The target was a bacterial VRR-NUC domain-containing protein. Its site combined a helical face, several strands and an adjoining loop, and the binder was an 86-residue minibinder with three helices.

Target sequence: MRESKIESYLVREVKKLKGLCLKWVSPGTRGVPDRIVIMPKGKTYYVEMKQPNGRVDPLQQYMHKQLTNRDHQVFTLWTKEQVNEFIKKVGD

Starting binder sequence: GLSDEELDALIDRLTRKNAKAIRAEAAELRKHLPGSSKREAMEMAISLFLASLAVKLADKDPNATEESVEALQRRILRRARKILLQ

The predicted pose of the binder on its target:
């Protein structure tokens, strides 16, 4: 599966912080986030990667809400600057 | 660590323990996604369960890598589908 340069950047930055940046491995599943980020001390974050003009469609919105209803954190990232903000937050 | 057999037994036990909740999630998904089939909705519900279980198991393994956790996800998916879609 091909990944964007911004997604690859996220993966590298998470690894620098001793985290894991996993793809969601479930063939045929629609609407789930692109990545599961597991940081030290049991902190888990779900990340949807979007092209700059991409939108979160209704199915994605529903699936993301199911995760947040279970107290999981979901981030949608469009730009490298947003990745930097995410990394700063989770590396704290 | 767990042997392969112990890991499979754990996955199966947790899948069966959560089967009612997983099926309830699938039914709820169908209400909000009227074009989805029963099988599609079950696959989505299994995917949410899989992510939660894989994360919990990976968090307990200090030697976990992206590759090992992705393999674990595949193992959980294979076993959960056998139990819930058979």
């Amino acid at each position: 599966m091909r990944e964007s340069k911004i997604e690859s950047y996220l993966v590298r930055e998470v690894k620098k912080l001793k985290g894991l940046c996993l793809k969601w491995v479930s063939p045929g599943t629609r609407g789930v986030p692109d990545r599961i980020v597991i940081m030290p001390k049991g902190k888990t974050y779900y990340v949807e990667m979007k092209q700059p003009n991409g939108r979160v469609d209704p199915l994605q919105q529903y699936m993301h809400k199911q995760l947040t209803n279970r107290d999981h954190q979901v981030f949608t990232l469009w730009t490298k600057e947003q990745v930097n903000e995410f990394i700063k937050k989770v590396g704290d | 660590g767990l042997s392969d057999e112990e890991l499979d037994a754990l996955i199966d036990r947790l899948t069966r323990k959560n089967a009612k909740a997983i099926r309830a999630e699938a039914a709820e998904l169908r209400k909000h996604l009227p074009g989805s089939s029963k099988r599609e909705a079950m696959e989505m519900a299994i995917s949410l369960f899989l992510a939660s279980l894989a994360v919990k198991l990976a968090d307990k393994d200090p030697n976990a890598t992206e590759e090992s956790v992705e393999a674990l996800q595949r193992r959980i998916l294979r076993r959960a589908r056998k139990i819930l879609l058979q």

Every structure and binding outcome described here was predicted by computation, and none was measured.

In the starting model, binder helix 1 and the following loop lay against target L59, Y62 and R70. Helix 2 crossed the middle of the site, setting its L48 among target W24, M63 and L67, while helix 3 followed the target strand and loop from L20 to P27. Each mutant was made from the current lead, meaning the best design up to that point.

S52E, in helix 2, gave a poorer predicted binder than the starting design. The serine had no stable contact with the target, and with glutamate the complex could not be modelled with confidence. A longer, charged side chain may have been hard to accommodate near target H72, but there were no reliable contacts to show why.

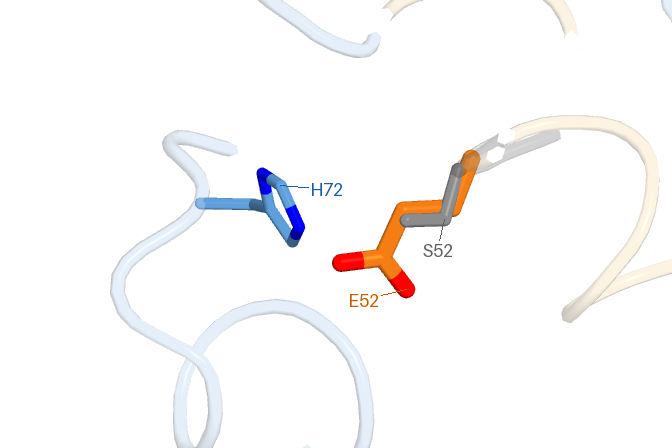
S52E is overlaid on the earlier design's pose near target H72, with the old side chain gray, the new one orange and target residues blue. Dashes in these pictures mark polar contacts in a single prediction; the discussion ignores those that don't recur across predictions.

L48H, also in helix 2, scored below the starting design. The leucine had nestled against target W24, M63 and L67, whereas the histidine mutant had no dependable placement. A polar ring was probably a poor match for this hydrophobic patch.

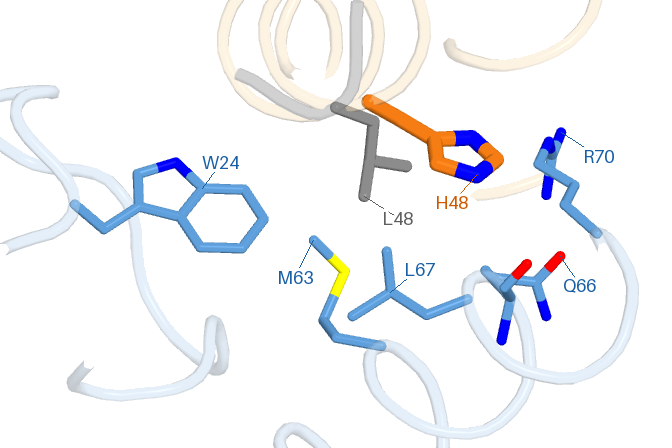
L48H is overlaid on the earlier design's pose with target W24, M63, Q66, L67 and R70.

L50V increased predicted affinity. This helix 2 leucine had only grazed target V25, and the shorter valine made no lasting contact. Elsewhere, binder E28 met target Y62, binder M44 met target G28, and binder S47 hydrogen-bonded to the backbone of that glycine, while binder V55 lost target I38. The benefit may therefore have come indirectly, from a change in how the helices settled. This mutant became the current lead.

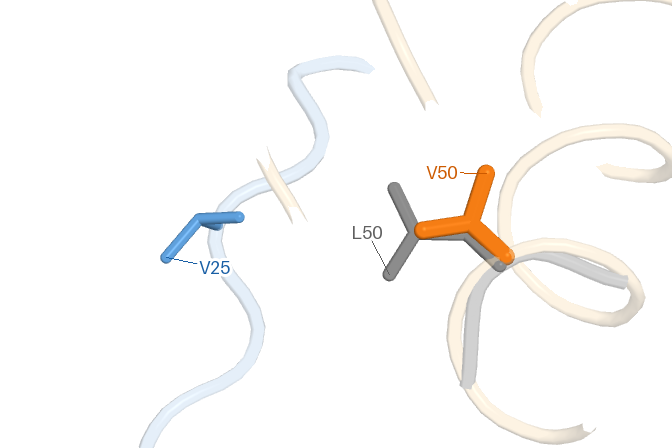
L50V is shown beside target V25.

S52E, now alongside V50, was computed to be strongly unfavorable. Once again, replacing a serine that had no regular partner left the binding mode uncertain. Shortening the side chain at position 50 had evidently not made the glutamate acceptable.

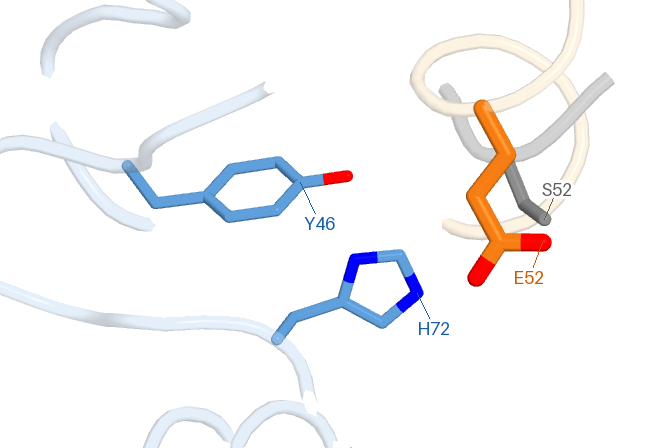
S52E is shown with target Y46 and H72.

With L29S, in helix 1, predicted affinity increased greatly. Leucine had touched target Y62 and M63, and serine kept only Y62. Binder L33 and M44, however, both gained contact with that tyrosine, suggesting that the small residue let its neighbors close around the ring. The gain came despite the loss of contacts from binder E25 and E28 to target Q66 and Y62, respectively, and of the salt bridge from binder E40 to target R30. L29S was carried forward.

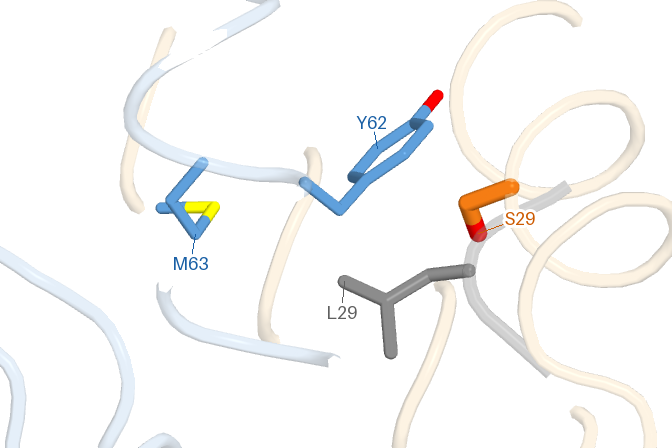
L29S is shown with target Y62 and M63.

The S29F mutant was expected to be a weaker binder than the current lead. Phenylalanine rested on target Y62 as serine had, but binder M44 exchanged its contact with Y62 for one with target T29. In this background, the added bulk seemed to disturb the packing around the tyrosine.

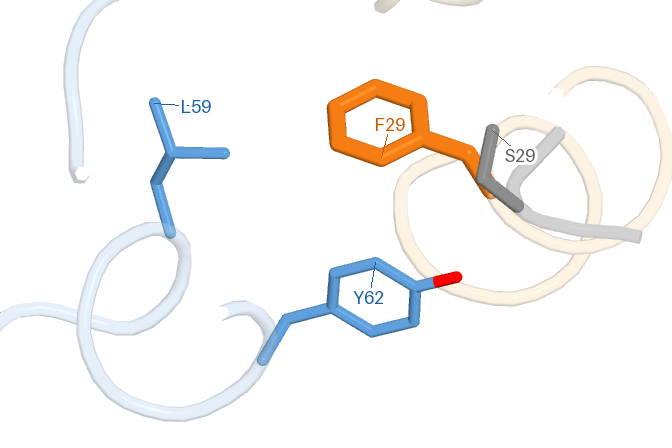
S29F is shown with target L59 and Y62.

S29M also scored below the current lead. The flexible methionine kept the contact with target Y62, yet binder M44 again left that ring and picked up target T29. The same shift with two differently shaped side chains pointed to size as the likely cause, and S29 stayed.

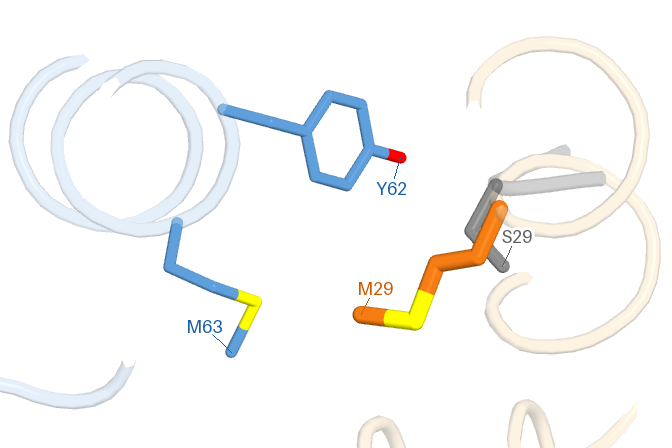
S29M is shown with target Y62 and M63.

L33F, in the loop after helix 1, produced a better predicted binder. Phenylalanine preserved the leucine's contacts with target L59 and Y62 and extended to P58. Its broad ring probably covered this nonpolar surface more fully, enough to outweigh the loss of hydrogen bonds from binder S47 to target W24 and S26. F33 joined V50 and S29 in the current lead.

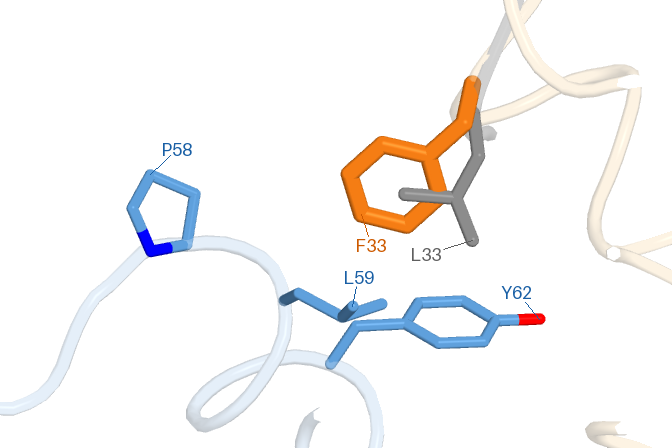
L33F is shown with target P58, L59 and Y62.

M44F+S47A, both in helix 2, decreased predicted affinity. Methionine had lain against target Y62 and M63, whereas phenylalanine reached only M63. S47 had been in marginal contact with target W24, S26 and nearby residues, and the alanine hydrogen-bonded to W24 through its backbone. Binder L48 also lost target L67, and binder Q73 lost target W24. Reduced packing may explain the decrease, but neither substitution could be blamed individually.

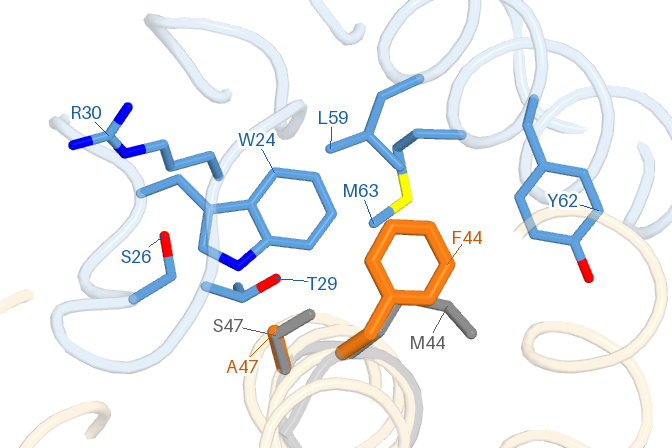
M44F+S47A is shown with target residues including W24, S26, Y62 and M63.

S52E, made on the lead containing S29 and F33, scored far below it. The serine still had no persistent contact, and the mutant again yielded no trustworthy model of the complex. The changes around target Y62 did not compensate for the glutamate.

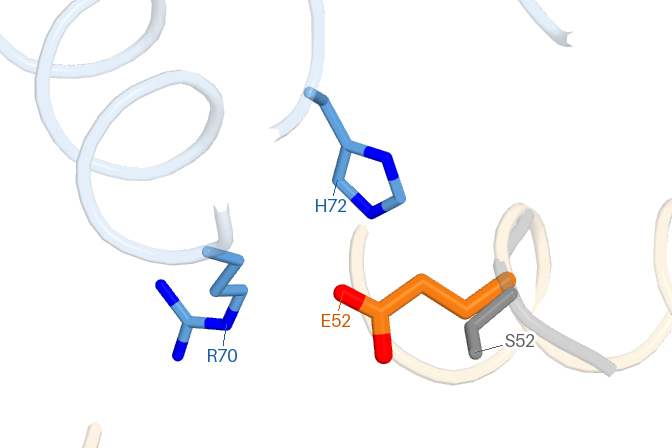
S52E is overlaid on the earlier design's pose near target R70 and H72.

D59I, at the end of helix 2, was computed to be favorable. Aspartate had only skimmed target I38 and G42, while isoleucine settled against G42. Binder V55 gained target I36, and binder S47 recovered its hydrogen bonds to target W24 and S26. A hydrophobic side chain plausibly suited these nonpolar strand residues better than a carboxylate, which is costly to remove from water. The substitution was kept.

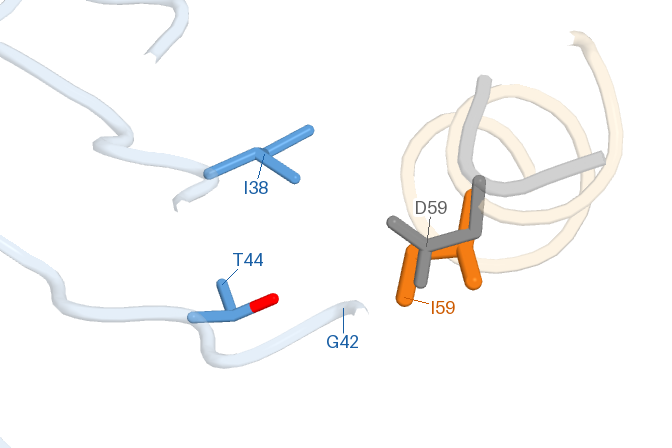
D59I is shown with target I38, G42 and T44.

S29F, repeated with F33 and I59 present, left predicted affinity about the same. Where serine had contacted target Y62, phenylalanine touched both L59 and Y62 and made a backbone hydrogen bond to the tyrosine. This time binder M44 kept its contact with Y62, which may be why the bulk carried no penalty. The current lead retained serine.

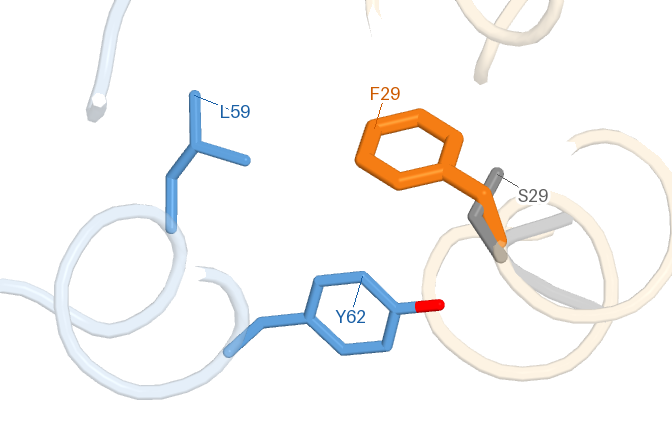
S29F is shown beside target L59 and Y62.

R78A, in helix 3, scored level with the current lead and was not adopted. Neither arginine nor alanine engaged the target consistently, as would be expected of a position outside the interface.

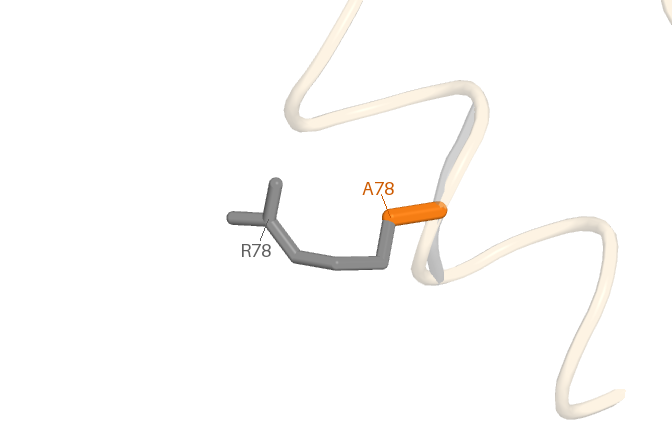
R78A is shown with no target residue close enough to be drawn.

T65L, in the loop between helices 2 and 3, made a far poorer predicted binder. Threonine and leucine each merely brushed target L20, so the contacts did not explain the drop. A threonine just ahead of a helix often caps it with a hydrogen bond, and losing such a cap was one possible cause.

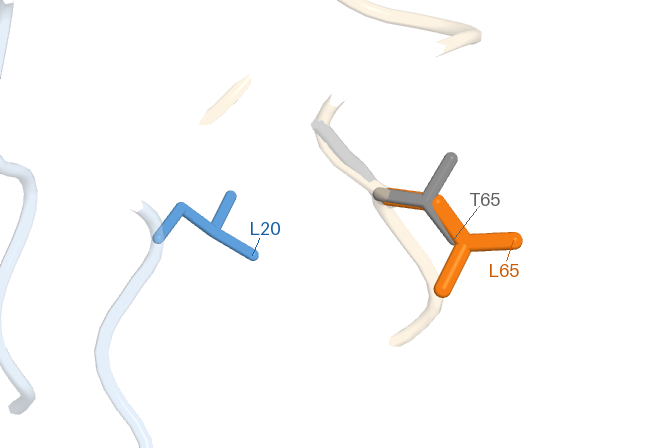
T65L is shown beside target L20.

E66I, at the start of helix 3, was computed to be roughly neutral. Isoleucine lay along target L20, C21 and L22 just as glutamate had, but lacked its hydrogen bond to the C21 backbone. Greater hydrophobicity may have offset the missing bond. E66 remained in the current lead.

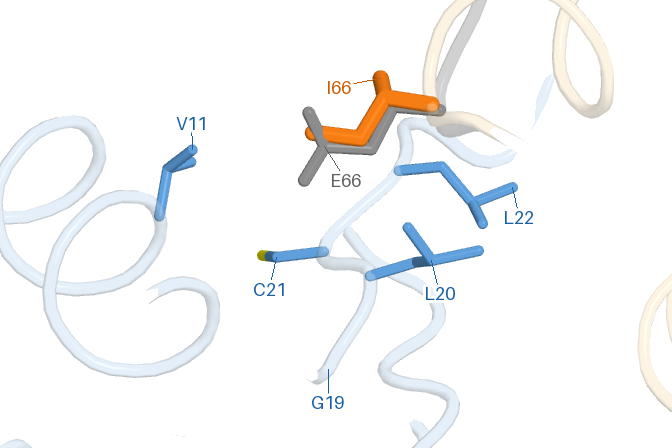
E66I is shown with target V11, G19, L20, C21 and L22.

The double mutant S29Y+M44F was expected to bind about as well as the current lead. Binder Y29 added target L59 to the existing Y62 contact, and binder F44 added target Q66 to the methionine's contacts with L59, Y62 and M63. In exchange, binder E25 lost a hydrogen bond to target Y62, and binder F33 lost target P58. The larger rings appeared to gain contact at their neighbors' expense, and neither was carried forward.

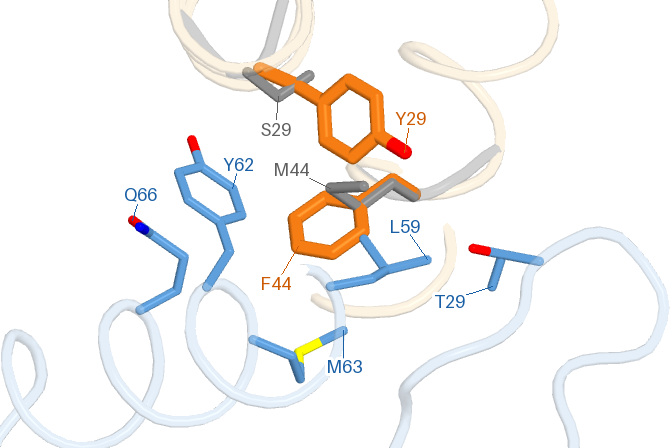
S29Y+M44F is shown with target T29, L59, Y62, M63 and Q66.

V50K+S52E scored above the current lead and replaced it. Neither of the old helix 2 side chains had held a steady contact. The lysine now hydrogen-bonded to the backbone of target V25, while the glutamate lay against target R70, formed a salt bridge with it and hydrogen-bonded to target H72. New hydrogen bonds also linked the binder S29 backbone to target Y62 and binder R81 to the target P27 backbone. Binder L48 traded target W24 and Q66 for R70, and binder E43 lost target G28. The lysine may have steadied an arrangement in which the glutamate could reach its partners. However, V50K was never tried alone, nor S52E alone with I59 present, so the credit could not be divided.

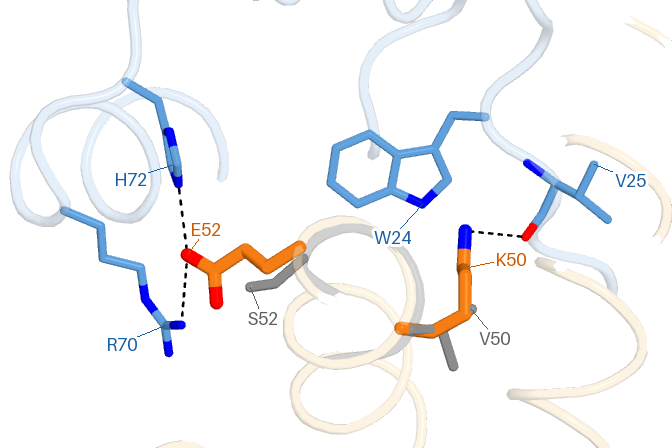
V50K+S52E is shown with target W24, V25, R70 and H72.

The best design overall was thus L29S+L33F+L50K+S52E+D59I. It was a far better predicted binder than the starting design, and its interface was modelled with confidence.

Final binder sequence: GLSDEELDALIDRLTRKNAKAIRAEAAESRKHFPGSSKREAMEMAISLFKAELAVKLAIKDPNATEESVEALQRRILRRARKILLQ

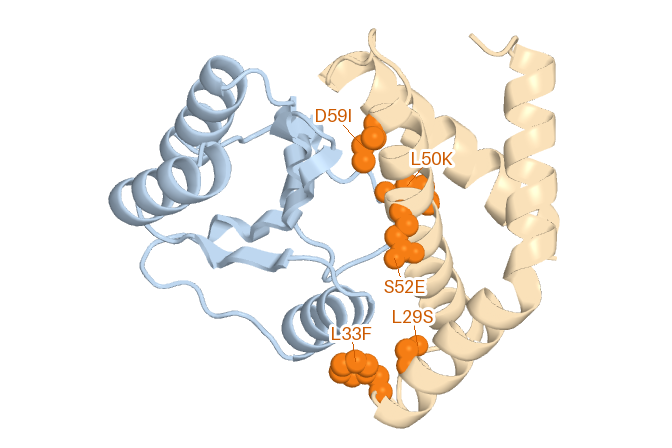
The whole final complex is shown with the target pale blue, the binder pale orange and the side chains that differ from the start as orange spheres.

Taken together, the predictions favored a hydrophobic center bordered by well-placed polar groups. Around target P58, L59, Y62 and M63, they favored a small serine at binder position 29, an aromatic ring at 33 and methionine at 44. Along helix 2, nonpolar L48, A51, V55 and I59 covered target L67, W24, I36, I38 and G42. Binder S47 and K50 supplied hydrogen bonds to the target loop from W24 to S26. In helix 3, E66, E70, Q73 and R81 bonded to the target backbone between C21 and P27, although isoleucine served about as well at 66, and the arginine at 78 was dispensable.

The models argued against histidine at binder position 48 and leucine in place of T65, and bulky residues at 29 were neutral at best. Glutamate at 52 was unfavorable whenever it was introduced alone, and paired with target R70 and H72 only in the design that also carried K50 and I59.